# Designing a nanobody against an archaeal aspartyl protease, edit by edit

F67 is the residue to remember on this target. It is an aromatic side chain on a strand of an aspartyl protease from the TACK group, and the starting nanobody leaned on it with N33 from CDR1 and with V50 and Y59 from CDR2. Nearby strands add greasy I58 and L59, polar T60 and Q61, and positively charged R56. A loop carrying T38 and F39 completes the site. In the starting model, CDR3 ran along this second region, pairing backbone to backbone with N57, L59 and Q61.

Nothing here was measured in a laboratory: the structures are computed, and each effect was called from a prediction model's own score for the interface. Each trial edited the parent sequence, meaning the best design so far. Binder numbers simply count along the chain, not by an antibody scheme.

Target sequence: MLEPLIRENDMGKTMITIKLYGPSGTAELESLVDTGVTFTKISRSLASKIGLKPKRNILTQVATGEFVSRSAGTLEGELEGVKDLIPVVIGEDHEPAVIGYTTLEILGFKVNPITEKLESTHAVEY

Starting nanobody: QVQLVESGGGLVQAGDSLRLSCAASGRTFSSYNMGWFRQALGKEREFVAVISASGGSTYYTDSVKGRFTISRDNAKNTVYLQMNSLKPEDTAVYYCARTLRSYIDLDNLEAAFDYWGQGTQVTVSS

Modelled complex:
């Protein structure tokens, strides 16, 4: 039985599953949507498994406001047929993965601020 | 209109201390993360320190950690850099800058900050 790529968990929170394509393999990343987070964070072990080679360091603020240094790179991500390069940062294996809003925007989605649900933004703009 | 004006630079001897100030004009100073950066002659501008909007979190480049302290006074719209145990290698023009972003790409500082001061010269003689 196939799980939908965009779903609600037991508490009504929106979950998405994106496919990640690295030089050494692919993986699926399932996480809560969190529009307060700029960059998608993947674990060190997942990054190693798919062969991501980080190219730079970024200072990011965690939820407490603390600045932390993280390795960063790009890789191809896919959601509902939309495939594009997304920015990712690498976290430690004990840290939860998160899908950040830049990934959502690149893949053509936004969170409706009233319903808190994902909406497609694939319409042609003029 | 925002302006950032650095002051407090000068000529000092190695081992001396110096305190830089950055006075901000305009609205919403307390909403911005603030940073200090420096550029030595013939080199690219580099990150020195950053402080969160609330003042609750700081981060320093390794070469100044333990010697420099960034602080802010949101009531006075001012950011400070206390520089102790100065070395000739600290000679540079020091800039303050601001950002609303929760991240800083250390390899692309110009894109990370939306406004920069004009700089103040610090010269450390041996």
């Amino acid at each position: 039985m196939l799980e939908p790529l965009i779903r609600e968990n037991d508490m009504g929170k929106t979950m998405i599953t994106i496919k990640l394509y690295g030089p050494s393999g692919t993986a699926e990343l399932e996480s809560l949507v969190d529009t307060g987070v700029t960059f998608t964070k993947i674990s060190r072990s997942l990054a190693s498994k798919i062969g991501l080679k980080p190219k730079r360091n970024i200072l990011t603020q965690v939820a407490t406001g603390e600045f932390v240094s993280r390795s960063a790179g790009t890789l191809e991500g896919e959601l509902e047929g939309v495939k594009d390069l997304i920015p990712v940062v690498i976290g430690e294996d004990h840290e939860p993965a998160v899908i950040g809003y830049t990934t959502l925007e690149i893949l053509g989605f936004k969170v409706n601020p009233i319903t808190e649900k994902l909406e497609s933004t694939h319409a042609v703009e003029y | 209109q925002v302006q950032l004006v650095e002051s407090g630079g000068g000529l000092v001897q190695a081992g001396d201390s110096l305190r830089l100030s950055c006075a901000a004009s305009g609205r919403t100073f307390s909403s911005y993360n603030m940073g200090w950066f420096r550029q030595a002659l013939g080199k690219e501008r580099e990150f020195v320190a950053v402080i969160s909007a609330s003042g609750g979190s700081t981060y320093y480049t390794d070469s100044v950690k333990g010697r420099f302290t960034i602080s802010r006074d949101n009531a006075k719209n001012t950011v400070y850099l206390q520089m102790n145990s100065l070395k000739p290698e600290d000679t540079a023009v020091y800039y303050c800058a601001r950002t609303l972003r929760s991240y800083i790409d250390l390899d692309n500082l110009e894109a990370a900050f939306d406004y920069w001061g004009q700089g103040t010269q610090v010269t450390v003689s041996s």

Trial 1. The edit was S52A/S57D/I104H. In CDR2, S52 only grazed the target's Q61, G65 and F67, while the side chain of S57 hydrogen-bonded to the backbone of F67. In CDR3, I104 packed on L59 and paired with it backbone to backbone. The edited design underperformed the parent sequence in silico by a wide margin, and the parent stayed. The model gave no reliable placement for the new side chains. One possible reason is that D57 brought a negative charge close to the target's E66, though the edits were not separated.

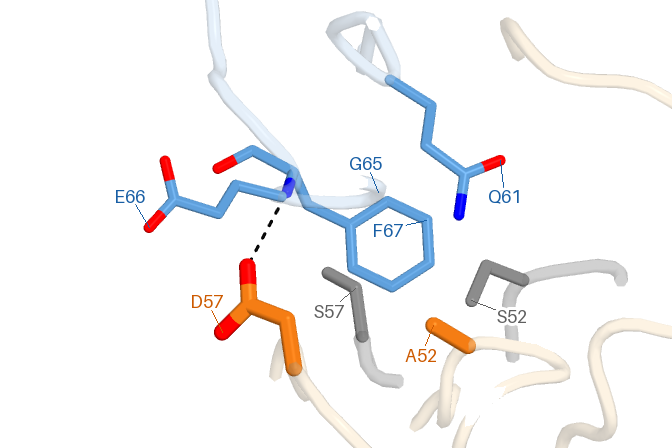
Close-up of S57D and S52A near the target's Q61, G65, E66 and F67, with the old side chains in gray, the new ones in orange and the target in blue. In every panel, a dashed line is a polar contact in that particular model; the text follows the consensus of the predictions, so the two can differ.

Trial 2. Next came N33D/S102R/Y103H. N33 hydrogen-bonded to Q61 and packed on F67. S102 hydrogen-bonded to T38 and shared a backbone pairing with Q61, and the ring of Y103 covered T38, F39, I58 and T60. The variant was expected to be a weaker binder, so the parent sequence was kept. Its interface was too uncertain to read contact by contact. A charged aspartate is probably a poor neighbor for aromatic F67, but any of the edits could have contributed.

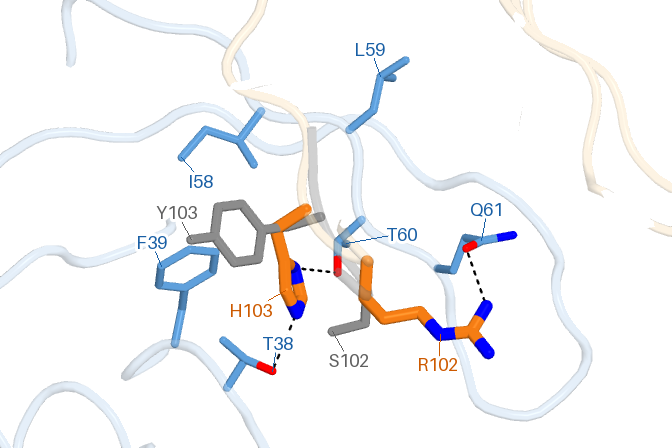
Close-up of Y103H and S102R beside the target's T38, F39, I58, L59, T60 and Q61.

Trial 3. The edit S57L/L106Y touched both CDR2 and CDR3. S57 supplied the side-chain hydrogen bond to the backbone of F67. L106 packed on L59 and paired through its backbone with N57. In silico, the pair fell far below the parent sequence, which remained in place. No dependable new contacts could be assigned. Leucine cannot make the hydrogen bond that serine made, which may explain part of the drop.

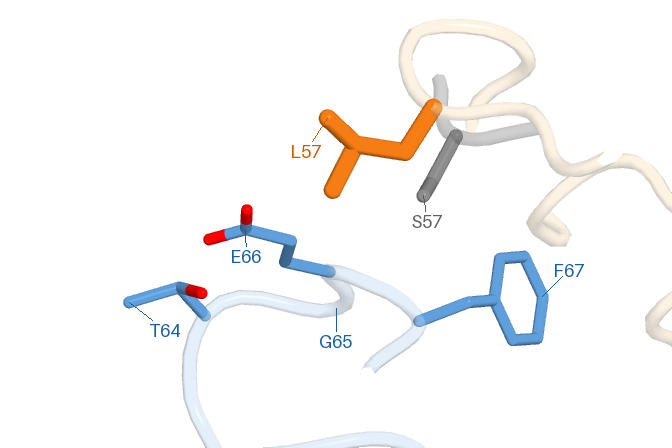
Close-up of S57L near the target's T64, G65, E66 and F67.

Trial 4. Y103D/D105L/L106F rewrote the middle of CDR3. Y103 lay over T38, F39, I58 and T60; D105 formed a salt bridge with R56 and packed on I58; L106 packed on L59 and paired with the backbone of N57. The result was predicted to be a much weaker binder, and the parent sequence stood. The model did not settle on a trustworthy interface. Aspartate is far smaller than tyrosine, so D103 likely had less surface to offer, but the three effects cannot be told apart.

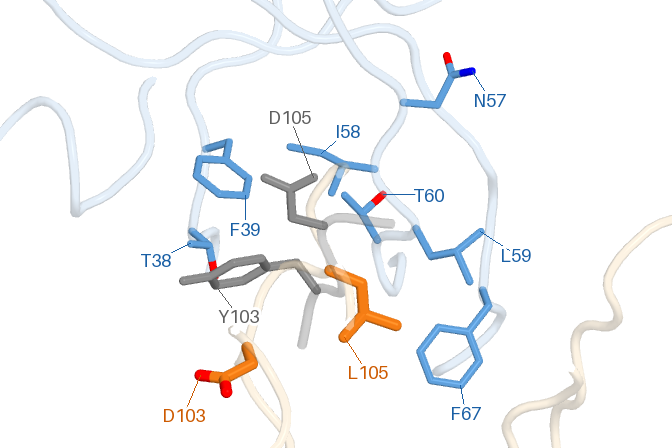
Close-up of Y103D and D105L, with the variant laid onto the earlier design's pose, near the target's T38, F39, N57, I58, L59, T60 and F67.

Trial 5. N33D/S102R returned, this time joined by L106S. The old residues were the N33 that met Q61 and F67, the S102 that met T38 and Q61, and the L106 that packed on L59 and paired with N57. This combination also underperformed in silico, by a large margin, and was not carried forward. Its contacts could not be read with confidence. Serine is small and polar, so it probably covered L59 less well than leucine did, though the other edits may have mattered too.

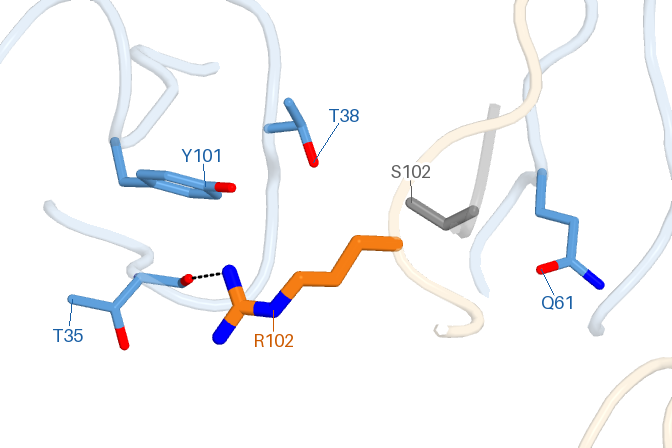
Close-up of S102R near the target's T35, T38, Q61 and Y101.

Trial 6. The edit was N33V/D105Y. N33 had its hydrogen bond to Q61 and its packing on F67; D105 had its salt bridge with R56 and its contact with I58. The double edit outperformed the parent sequence in silico and became the new parent. V33 still packed on F67 without the link to Q61, while Y105 packed on both R56 and I58 in place of the salt bridge. S52 and S57 now packed on F67 and L106 reached I58, whereas F47 left L59, Y59 left F67 and Y103 left T60. The larger surface of tyrosine may have helped, but the two edits were not tested apart.

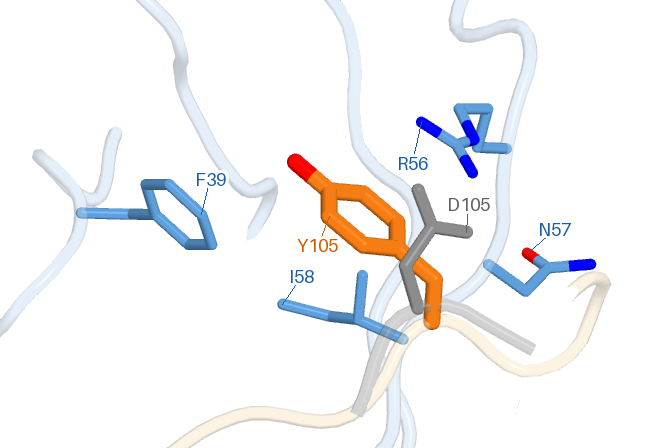
Close-up of D105Y near the target's F39, R56, N57 and I58.

Trial 7. S102G/L106R followed. S102 hydrogen-bonded to T38, used its own backbone to reach T60 and paired backbone to backbone with Q61. L106 packed on N57, I58 and L59 and kept its backbone pairing with N57. The variant was expected to be a far weaker binder, leaving the parent sequence unchanged. No firm interface emerged. A likely problem is the positive charge of arginine where leucine had rested against I58 and L59, although G102 also removed a side chain that contacted T38.

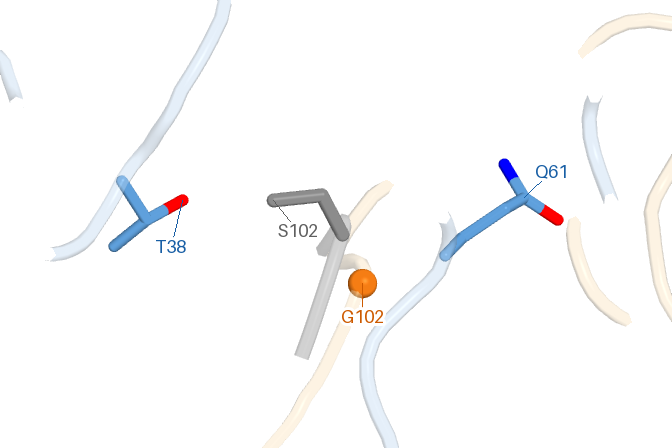
Close-up of S102G, with the variant laid onto the earlier design's pose, near the target's T38 and Q61.

Trial 8. Here the edit was S102R/Y103E. S102 held T38, T60 and Q61 through hydrogen bonds, and Y103 packed on T38 and F39. The design came out below the parent sequence in silico and was set aside. This time the contacts were legible: R102 kept the backbone pairing with Q61 and added another hydrogen bond to it, but lost those to T38 and T60. The side chain of E103 hydrogen-bonded to the backbone of T38 and F39 and packed on F39, which Y105 now touched as well. These contacts look respectable and do not clearly explain the lower ranking.

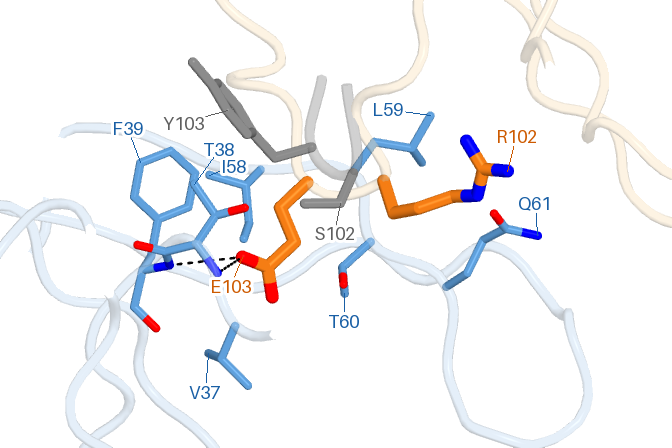
Close-up of Y103E and S102R near the target's V37, T38, F39, I58, L59, T60 and Q61.

Trial 9. R101E was combined with the same S102R/Y103E. R101 had no steady contact with the target, while S102 and Y103 played the roles just described. The triple edit was predicted to be a stronger binder than the parent sequence and replaced it. E101 only brushed T38, and R102 made only marginal contacts. E103 hydrogen-bonded to the backbone of T38 and F39 and also to T60, and it packed on T38, F39, I58 and T60. Y105 gained F39. Since R101E was the sole difference from the previous trial, it tipped the balance in this setting, perhaps by removing a positive charge next to R102.

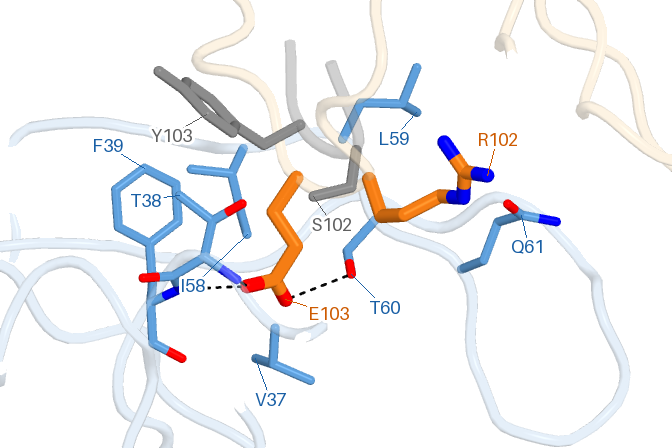
Close-up of Y103E and S102R near the target's V37, T38, F39, I58, L59, T60 and Q61, in the design that also carries R101E.

Trial 10. Y105T/L106S/N108D altered the later part of CDR3. Y105 packed on F39, R56 and I58; L106 packed on N57, I58 and L59 and paired with the backbone of N57; N108 only skimmed R56. The variant sank far below the parent sequence in silico, and the parent was retained. The model offered no secure contacts for it. Threonine and serine are much smaller than the residues they replaced, so lost coverage is a reasonable inference, with N108D an unresolved extra.

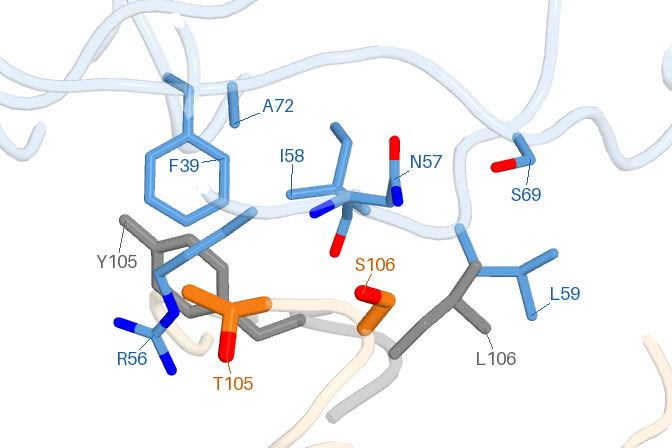
Close-up of Y105T and L106S, with the variant laid onto the earlier design's pose, near the target's F39, R56, N57, I58, L59, S69 and A72.

Trial 11. The edit S57Q/E101M/E103W came next. S57 hydrogen-bonded to the backbone of G65 and F67 and packed on E66 and F67. E101 barely met T38, while E103 held the backbone of T38 and F39, hydrogen-bonded to T60 and packed across that area. The edited nanobody was expected to be a much weaker binder, so it was dropped. Its new contacts remained unresolved. Tryptophan lacks the acidic group that glutamate used for hydrogen bonding, a plausible cost, but the blame cannot be assigned to one edit.

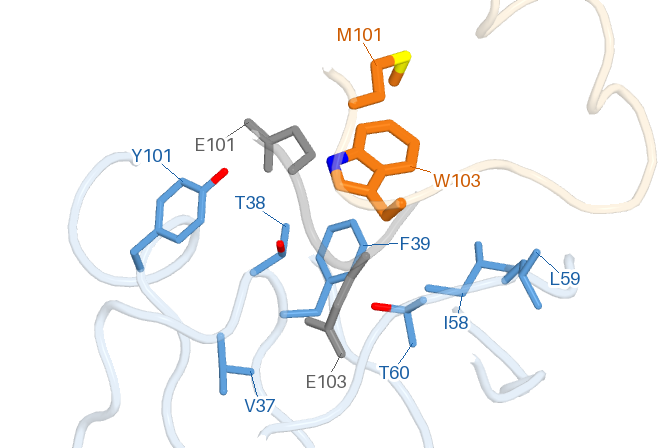
Close-up of E103W and E101M near the target's V37, T38, F39, I58, L59, T60 and Y101.

Trial 12. T99L/L100V/I104K was tried. Neither T99 nor L100 had a steady contact with the target, and I104 was listed only for its backbone pairing with L59. The trio outperformed the parent sequence in silico and was carried forward. L99 and V100 still made no steady contact, and K104 preserved the pairing with L59. Elsewhere, L109 began to pack on L59. So modest a change in contacts does not really explain the gain, nor does it show which edit mattered.

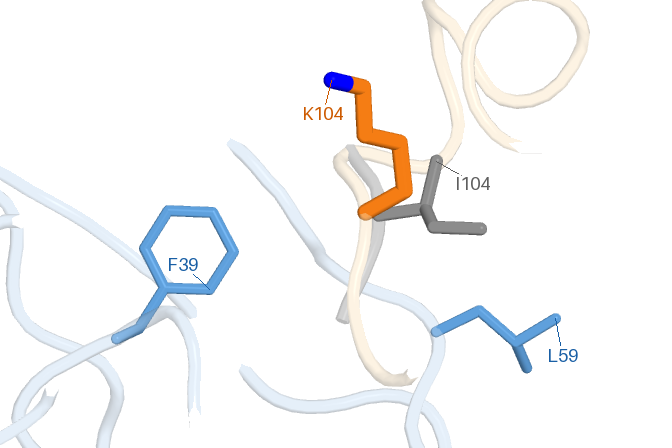
Close-up of I104K near the target's F39 and L59.

Trial 13. V50Y/L106W enlarged a side chain in each of two loops. V50 packed on F67, and L106 covered N57, I58 and L59 while pairing with the backbone of N57. In silico, the variant was far inferior to the parent sequence, which held its place. There was no credible pose from which to read contacts. Both new residues are much bulkier, so a lack of room is a fair guess, but not a demonstrated cause.

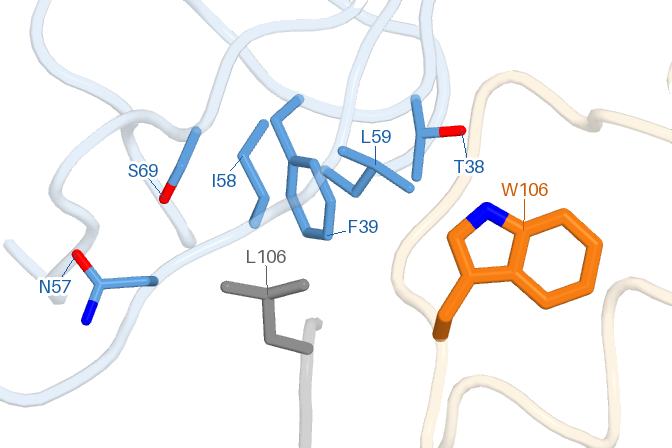
Close-up of L106W, with the variant laid onto the earlier design's pose, near the target's T38, F39, N57, I58, L59 and S69.

Trial 14. K104L/Y105T changed neighbors in CDR3. K104 paired with L59 through its backbone, and Y105 packed on F39, R56, I58 and A72. The double edit was predicted to be a far weaker binder, and the parent sequence remained. The modelled interface was again too doubtful to interpret. Threonine has much less surface than tyrosine with which to cover those residues, though K104L may have contributed.

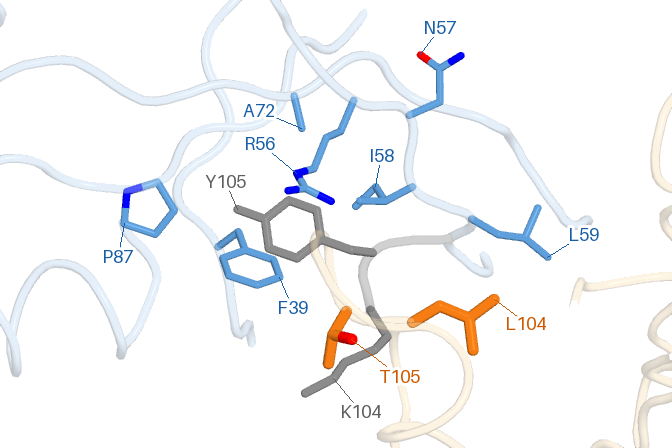
Close-up of Y105T and K104L near the target's F39, R56, N57, I58, L59, A72 and P87.

Trial 15. The edit was S57N/T58F/E103T. S57 hydrogen-bonded to the backbone of F67 and packed on its ring, T58 just grazed F67, and E103 hydrogen-bonded to T60 and to the backbone of T38 and F39 while packing on F39, I58 and T60. The outcome was a steep drop in silico, and the parent sequence stayed. The binder also settled in a different pose. N57 hydrogen-bonded to the backbone of G65 and packed on G65, E66 and F67; F58 still only grazed F67; T103 had no steady contact. Threonine is shorter than glutamate and uncharged, so it probably could not replace E103, but the shifted pose clouds the comparison.

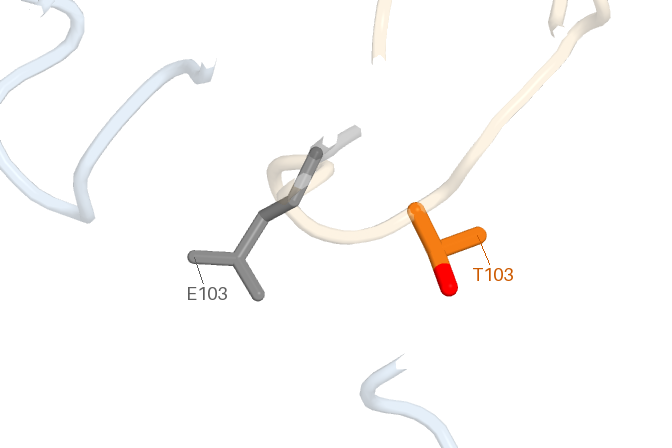
Close-up of E103T, with the old binder laid onto the new pose; no target residue is close enough to be drawn.

Trial 16. I51M/Y59F returned to CDR2. I51 made only slight contact with F67, whereas Y59 packed on L59 and F67. The edited design was expected to be a stronger binder than the parent sequence and took over from it. M51 still made only slight contact. F59 kept L59 and F67 and added S69, R102 regained a backbone pairing with Q61, and S52 lost its packing on F67. Phenylalanine keeps the aromatic ring but drops the polar hydroxyl, which may suit this greasy patch; the share due to I51M is unknown.

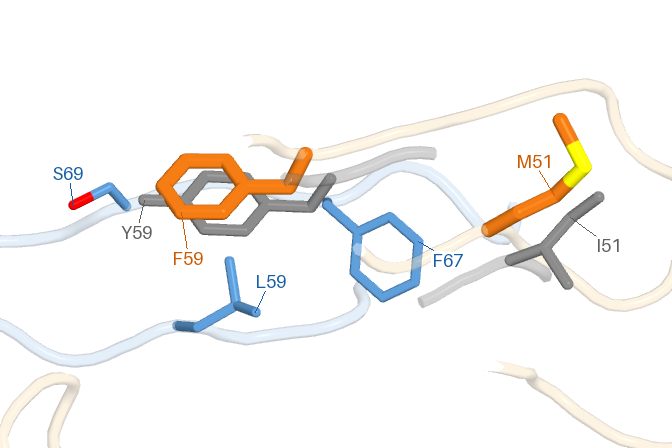
Close-up of Y59F and I51M near the target's L59, F67 and S69.

Trial 17. K104I/Y105D/L106G put the starting residues back at positions 104 and 105 and added a glycine. K104 paired with the backbone of L59, Y105 packed on F39, R56 and I58, and L106 packed on N57, I58 and L59 beside its backbone pairing with N57. The variant underperformed the parent sequence in silico by a large margin and went no further. None of its contacts could be placed reliably. Glycine has no side chain with which to cover that greasy surface, a likely loss, though the other edits were made alongside it.

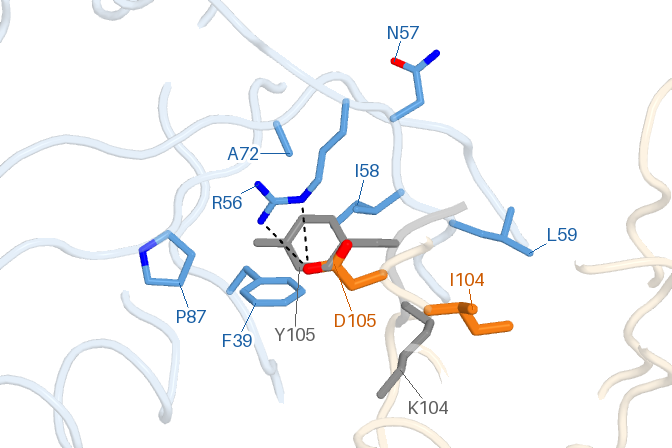
Close-up of Y105D and K104I near the target's F39, R56, N57, I58, L59, A72 and P87.

Trial 18. V50I/L99I/L109I exchanged aliphatic residues for close relatives. V50 packed on F67, L99 barely reached F67, and L109 packed on L59. Even so, the design was predicted to be a much weaker binder, and the parent sequence was kept. The model yielded no confident arrangement. All three swaps preserve greasy character, so the known contacts do not explain so large a fall.

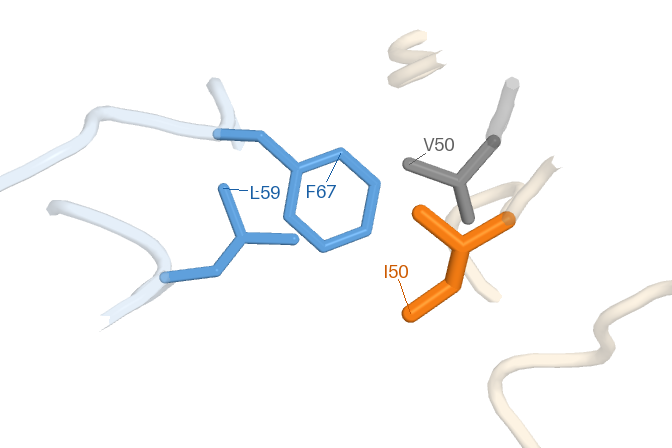
Close-up of V50I near the target's L59 and F67.

The best design overall was therefore the one from trial 16, computed to be far better than the starting nanobody. It carries N33V/I51M/Y59F/T99L/L100V/R101E/S102R/Y103E/I104K/D105Y.

Final nanobody: QVQLVESGGGLVQAGDSLRLSCAASGRTFSSYVMGWFRQALGKEREFVAVMSASGGSTFYTDSVKGRFTISRDNAKNTVYLQMNSLKPEDTAVYYCARLVEREKYLDNLEAAFDYWGQGTQVTVSS

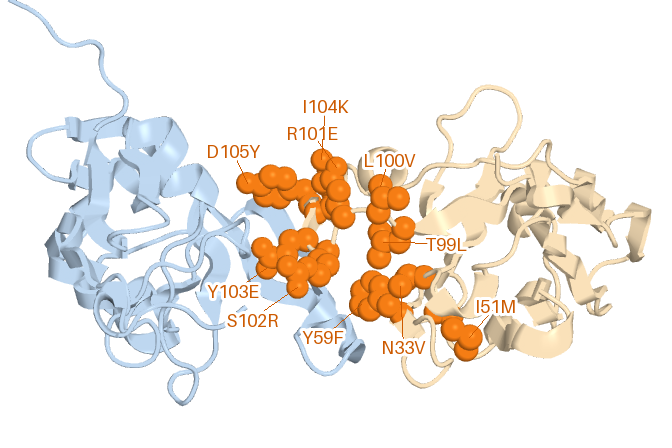
The whole final complex, with the target in pale blue, the binder in pale orange and the side chains that differ from the start as orange spheres.

## What this target wants from a binder

The predictions favor a greasy CDR2 face against F67 and L59, with V50 and F59 at its center and V33 from CDR1 beside them. S57 should stay small and able to hydrogen-bond to the backbone of F67: aspartate, leucine, glutamine and asparagine all appeared there in losing designs, though never alone. Aspartate at position 33 also appeared only in losing combinations.

In CDR3, the models favor glutamate at 103, where it can hydrogen-bond to T60 and to the backbone of T38 and F39. That preference depends on its surroundings, since E103 with R102 lost until E101 joined them. At 105, a broad aromatic tyrosine suits F39, R56 and I58, and threonine in its place accompanied large predicted losses. L106 is the position to protect: aromatic, small and charged replacements all came with setbacks, always alongside other edits. K104 is acceptable because its recorded link to L59 runs through the backbone. D107, never edited, forms a salt bridge with R56 in the final model.

The predictions advise against placing small residues at 105 or 106, adding bulk at 50 or 106, and assuming that a conservative swap is harmless. Because most edits were tested in groups, these are leads for single-edit tests, and whether any of these designs truly binds remains unknown.